The binder covered an exposed β-strand near the N-terminus of a YgjP-like metallopeptidase domain-containing protein from bacterium 1XD42-8, together with the face of a neighbouring helix and the edge of another strand. All structures and binding effects here are model predictions, and experiments might show something different.

Target: MQINLSGNKYTVEKKPNRIVLTAPEGATTEGKEQALTEWYRTELKRVLKPVFDDCKTRTGIDAEEVRIKKMKTRWGTCNIEKRRIWVNLQLVKKPPECLEYIIIHELVHLIESTHTNRFSALVEEHCPTWKDAKKLLTELPLDYIEKGDIFGDEE

Starting 68-residue minibinder: QYYDYDWVKLVIYTDKNGKKNFVEVYKDKDGKEKIMFYPDDDEDDGLNMKDYDDLSEEEKKKVLEILQ

The binder's first strand paired with target residues 8 to 14, while its sheet and loops lay along the helix from target Ala35 to Val51. Swaps always refer to the binder, and each mutant was made from and compared with the reference, the best design up to that point.

Glu24Gly+Asp44Glu changed a second-strand glutamate that formed a salt bridge with target Arg46 and a loop aspartate that grazed target Arg41. Predicted binding was far weaker, and no reliable placement emerged. Glycine may have left a gap or loosened the sheet, though either swap could be responsible.

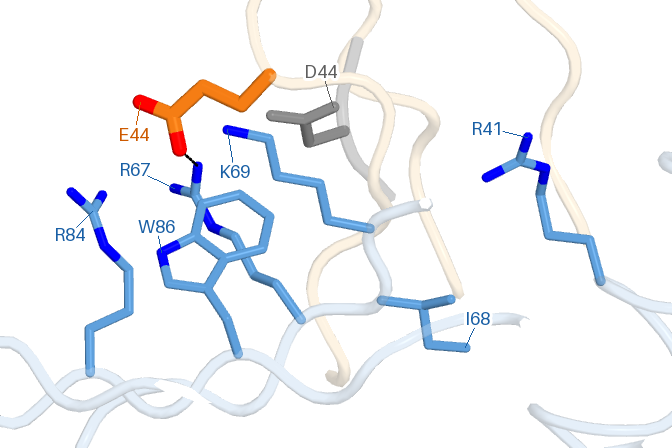
Asp44Glu near target Arg41, Arg67 and Trp86, with the old side chain gray, the new one orange and target residues blue. These views use one predicted model apiece and draw its polar contacts as dashes; the text follows the consensus of the predictions, so the two can differ.

Thr14Gln+Lys16Ser altered a strand residue whose backbone paired with target Asn8 and a loop lysine that brushed target Ser6. Predicted affinity was lower. Gln14 kept the pairing and leaned against Asn8, but Ser16 had no lasting partner. Binder Tyr3 and Tyr13 also lost touch with target Val51 and Leu5, respectively, perhaps reflecting a small shift in fit.

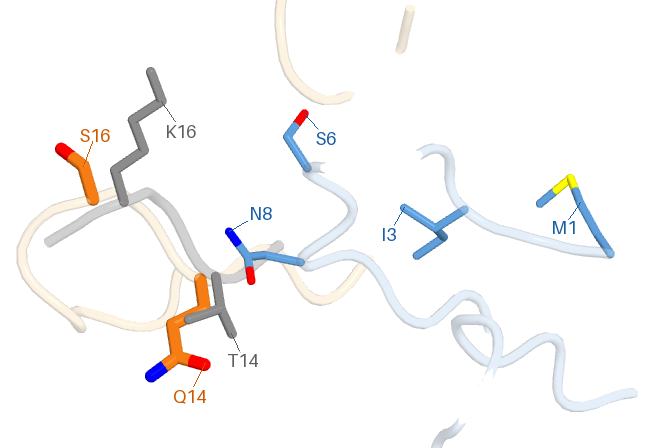
Thr14Gln+Lys16Ser with target Ile3, Ser6 and Asn8.

In Tyr5Glu+Glu65Ile, the loop tyrosine had rested against target Arg46, and the helical glutamate had hardly reached target Leu5. The result was a large predicted loss, with the docking uncertain. Glutamate might have paired with the arginine, but no such benefit was evident, and the contacts did not identify the cause.

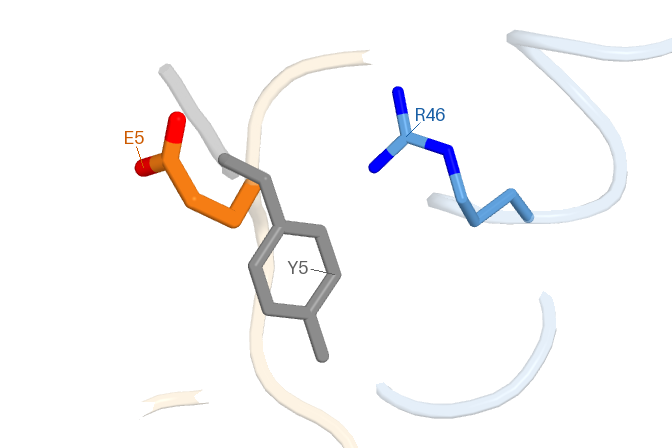
Tyr5Glu, superposed on the reference pose, with target Arg46.

Glu24Leu removed the salt bridge to target Arg46 in a single swap. It was predicted to stabilize the complex and became the reference. Leucine nestled against target Thr42 and Arg46, while binder Tyr38 gained a hydrogen bond to Thr42. Covering the threonine methyl and the arginine's aliphatic stem was probably worth more than the charge pair.

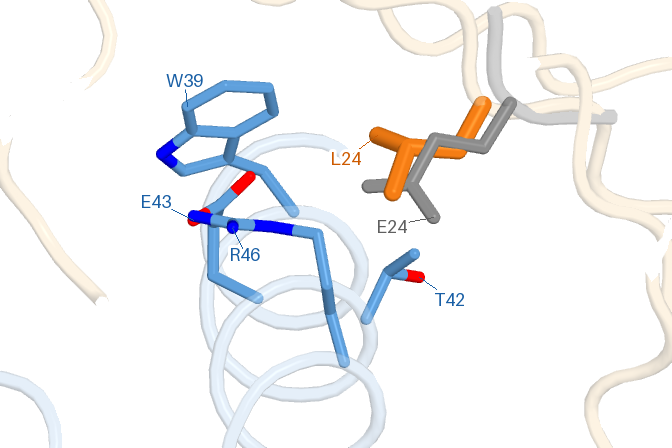
Glu24Leu with target Trp39, Thr42, Glu43 and Arg46.

Tyr3Phe+Leu47Gly involved two loops, with the tyrosine against target Val47 and Pro96 and the leucine against target Leu48, Lys49 and Val66. This mutant was a poorer predicted binder. Phe3 traded Pro96 for target Arg46 and Pro50, Gly47 made no persistent contact, and binder Asn48 lost its hydrogen bond to target Lys45. The vacated leucine site seemed the likelier cause.

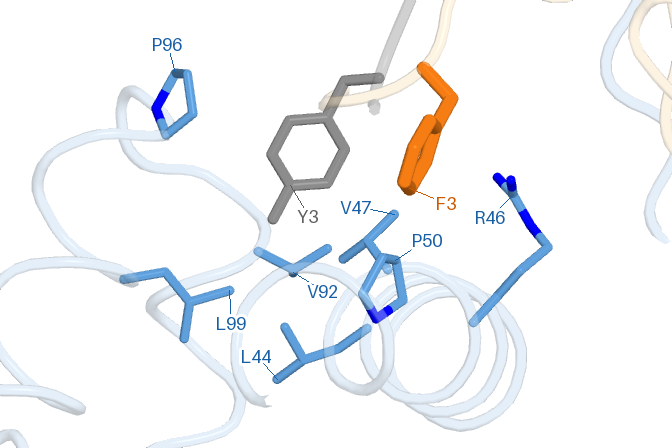
Tyr3Phe with target Arg46, Val47, Pro50 and Pro96.

Ile12Phe enlarged a first-strand residue that paired with the backbone of target Tyr10 and fitted among target Tyr10, Ala35 and Glu38. Predicted affinity was much lower, and the binder could not be placed with confidence. The space between strand and helix was probably too tight for a phenyl ring.

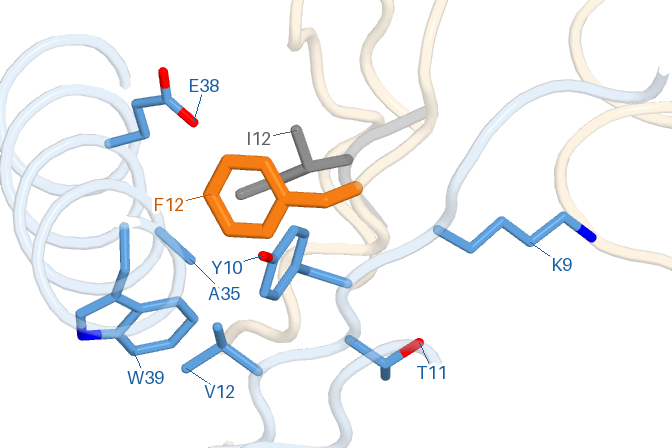
Ile12Phe, superposed on the reference pose, with target Tyr10, Ala35 and Glu38.

Tyr38Asp replaced the third-strand tyrosine that hydrogen-bonded to target Thr42 and lay against it and target Lys45. The swap was predicted to destabilize the complex severely, leaving no dependable arrangement. Despite the nearby lysine, a short carboxylate presumably could not replace the ring's reach and surface.

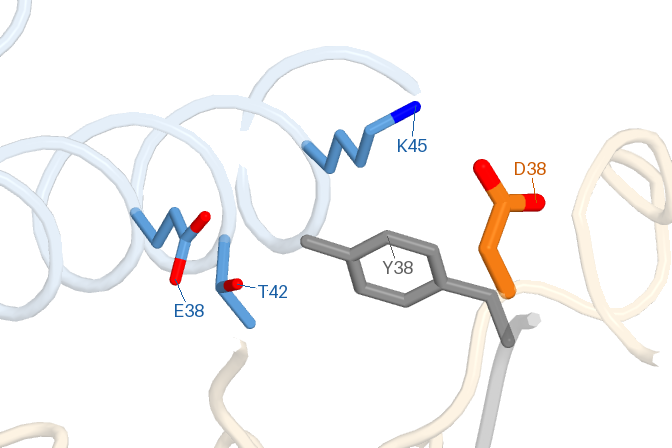
Tyr38Asp, superposed on the reference pose, with target Glu38, Thr42 and Lys45.

Val8Gln+Val11Thr made the first strand more polar. Val8 had paired with the backbone of target Lys14 and touched target Trp39, and Val11 had touched target Lys9. Predicted binding was stronger, and both swaps were carried forward. Gln8 kept the pairing and hydrogen-bonded to target Glu43 and Arg46, while the new threonine contacted target Lys9 and Thr11. Either could have helped, glutamine by reaching charged neighbours or threonine by adding polarity while retaining a strand-friendly branched shape.

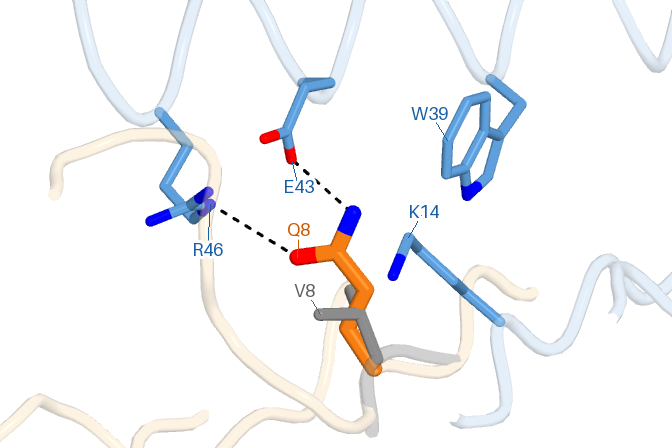
Val8Gln with target Lys14, Trp39, Glu43 and Arg46.

Lys20Arg changed a second-strand lysine that only skimmed target Gln34 and Glu38. Predicted affinity was essentially unchanged, so the reference stood. Arginine formed a salt bridge with Glu38, but binder Tyr13 lost its hydrogen bond to the backbone of target Gly7, possibly cancelling the benefit.

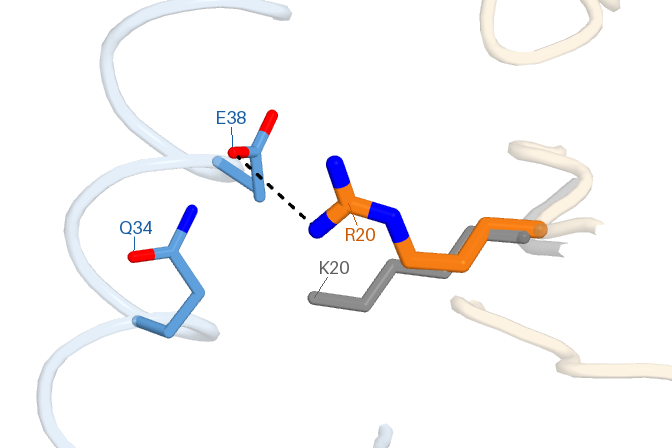
Lys20Arg with target Gln34 and Glu38.

Lys20His+Tyr38Arg revisited that lysine along with the tyrosine lying on target Thr42 and Lys45. A large predicted loss followed, with no trustworthy docking. Histidine's share was unknown, but the result echoed Tyr38Asp, suggesting that neither charge could stand in for the ring.

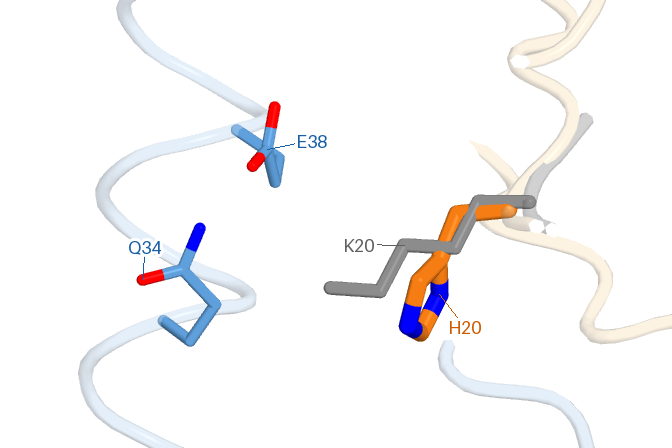
Lys20His, superposed on the reference pose, with target Gln34 and Glu38.

Leu10Val+Leu47Ser shortened two leucines. The first paired with the backbone of target Val12 and lay on target Trp39 and Thr42, and the second met target Leu48, Lys49 and Val66. This was a much poorer predicted binder. Val10 retained its partners, whereas Ser47, like glycine before it, held none. Emptying that site probably hurt, although valine may also have fitted less snugly.

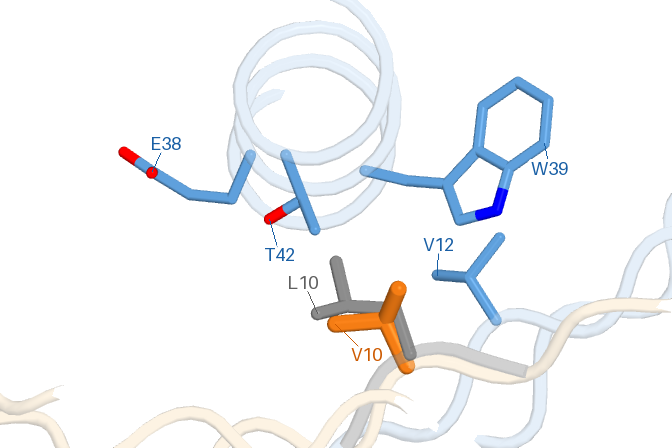
Leu10Val with target Val12, Trp39 and Thr42.

Tyr3Trp enlarged the ring resting on target Val47 and Pro96. Predicted binding stayed about level, and the swap was not kept. Tryptophan held both contacts and added target Val92, so this patch apparently had room for more bulk without rewarding it.

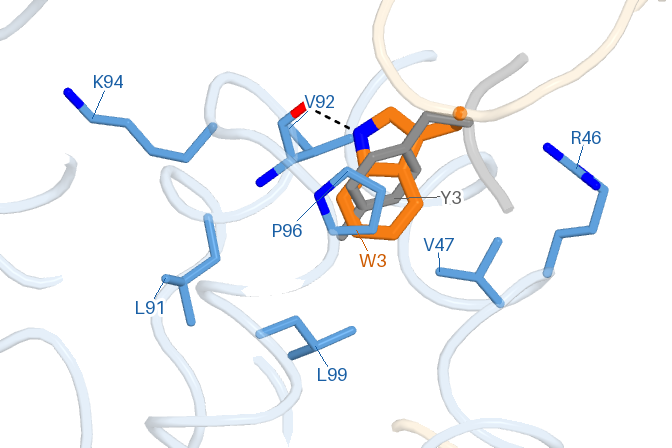
Tyr3Trp with target Val47, Val92 and Pro96.

Tyr26Met+Asp45Asn changed a second-strand tyrosine touching target Arg46 and a loop aspartate that made backbone hydrogen bonds with target Lys45 and Ile68. The pair gave a predicted gain and became the reference. Met26 stayed on Arg46, and Asn45 kept only the Lys45 bond. Binder Asp42 gained a salt bridge to target Arg67, while binder Tyr5 left Arg46. The acidic loop may have settled more comfortably with less charge, but neither swap was tested alone.

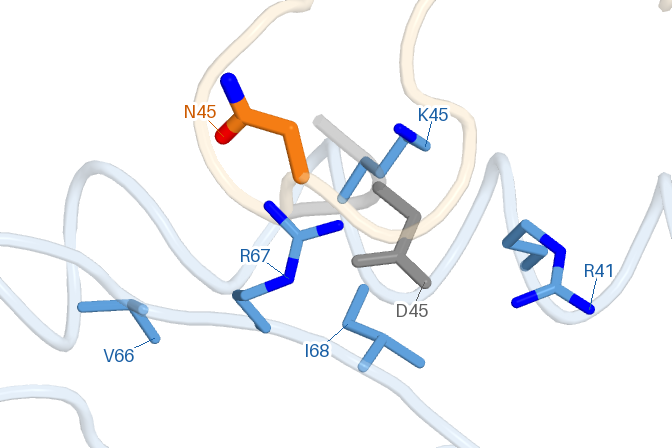
Asp45Asn with target Arg41, Lys45, Arg67 and Ile68.

Tyr38Pro+Glu43Gln replaced the tyrosine on target Thr42 and Lys45, plus a loop glutamate that sat near target Glu38, formed a salt bridge with target Arg41 and bonded through the backbone to Lys45. Predicted affinity was far lower. The binder docked differently, and neither new residue kept hold of the target. Proline removed the ring and probably disturbed the strand, and the lost charge may have contributed.

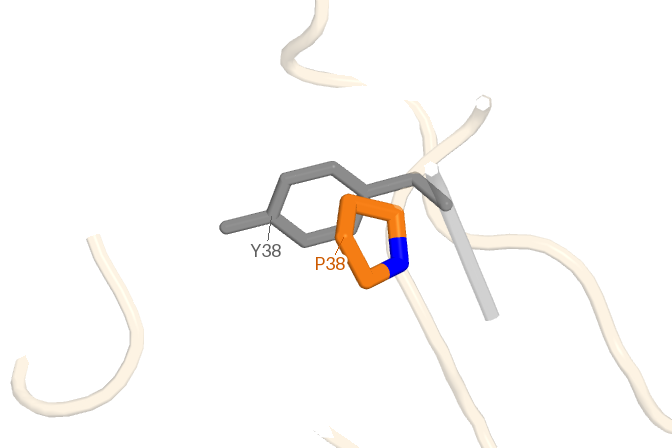
Tyr38Pro, with the earlier binder superposed on the mutant's pose and no target residue near enough to draw.

In Tyr2Phe+Glu65Arg, the tyrosine had made a backbone hydrogen bond to target Arg46 and covered target Val47, Pro50 and Val51, while the glutamate had grazed target Ile3 and Leu5. There was no appreciable predicted change, and the reference remained. Phe2 kept only Arg46 and Val47, and Arg65 found no regular partner, suggesting that the lost contacts were peripheral.

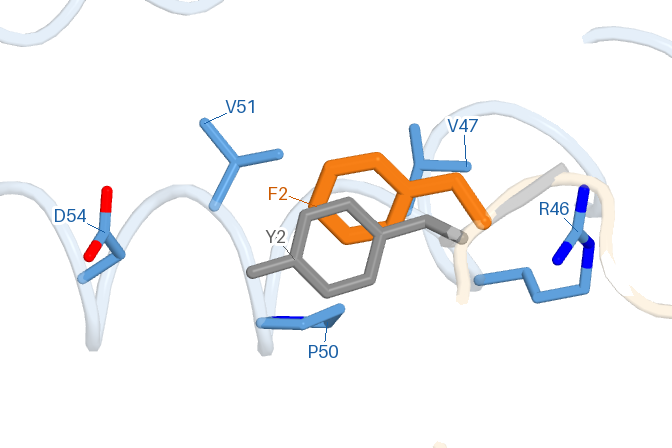
Tyr2Phe with target Arg46, Val47, Pro50 and Val51.

Leu47Asp+Glu65Asp put a charge where leucine touched target Leu48, Lys49, Phe52 and Val66, and shortened the glutamate near target Ile3 and Leu5. Predicted affinity was about the same, and neither swap was retained. Asp65 made no sustained contact, but Asp47 formed a salt bridge with Lys49. That may have offset the lost hydrophobic contacts in a way glycine and serine could not.

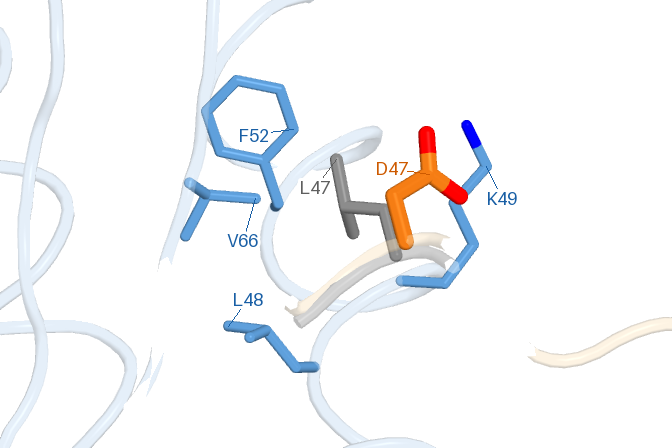
Leu47Asp with target Leu48, Lys49, Phe52 and Val66.

Gln8Asp+Asn48Glu introduced two acids. Gln8 had paired with the backbone of target Lys14 and now lay on target Trp39, and Asn48 had hydrogen-bonded to target Lys45. Predicted binding was much weaker, without a credible placement. Aspartate suits strands poorly and might have been repelled by target Glu43, though the swap at 48 could also be to blame.

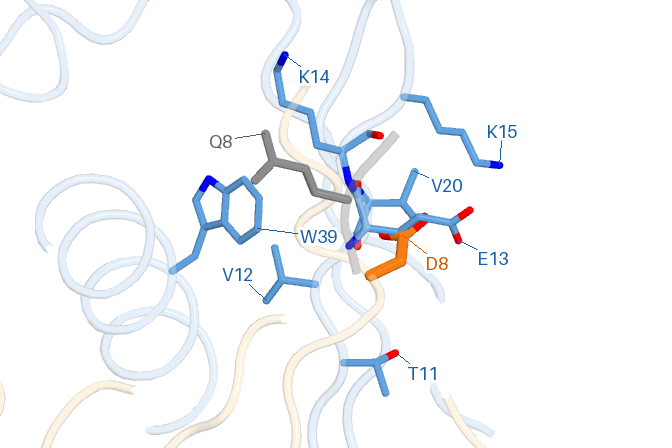
Gln8Asp, superposed on the reference pose, with target Glu13, Lys14 and Trp39.

The best design overall carried Val8Gln+Val11Thr+Glu24Leu+Tyr26Met+Asp45Asn. Its predicted affinity was far higher than the start's, and its interface was modelled with confidence.

Final sequence: QYYDYDWQKLTIYTDKNGKKNFVLVMKDKDGKEKIMFYPDDDEDNGLNMKDYDDLSEEEKKKVLEILQ

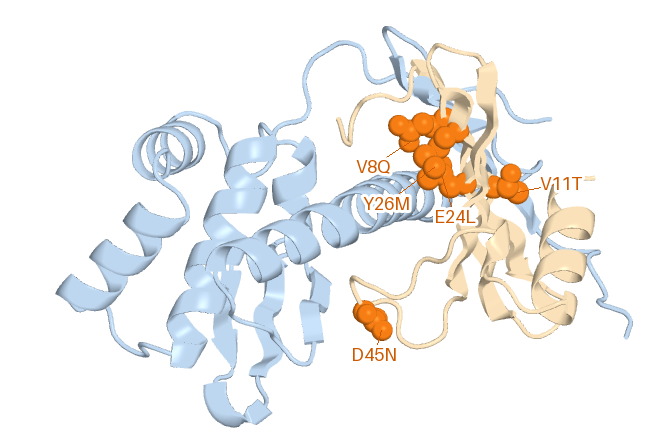
The final complex, with the target pale blue, the binder pale orange and side chains that differ from the start as orange spheres.

The predictions favored a binder strand paired with target residues 8 to 14, with aliphatic Leu10 and Ile12 facing the helix and uncharged polar residues at 8 and 11. Over target Thr42, Lys45 and Arg46 they favored leucine at binder position 24 and tyrosine at 38, with methionine fitting at 26. An acidic binder loop at 42 to 44 complemented target Arg41 and Arg67. Position 47 seemed to need a side chain that engaged the target, whether hydrophobic or paired with Lys49, while larger side chains at 3 and 20 brought no predicted gain. The clearest things to avoid were a phenyl ring at 12 and loss of the tyrosine at 38. Glycine at 24 or 47, serine at 47 and aspartate at 8 were also disfavored, though each was seen only alongside another swap.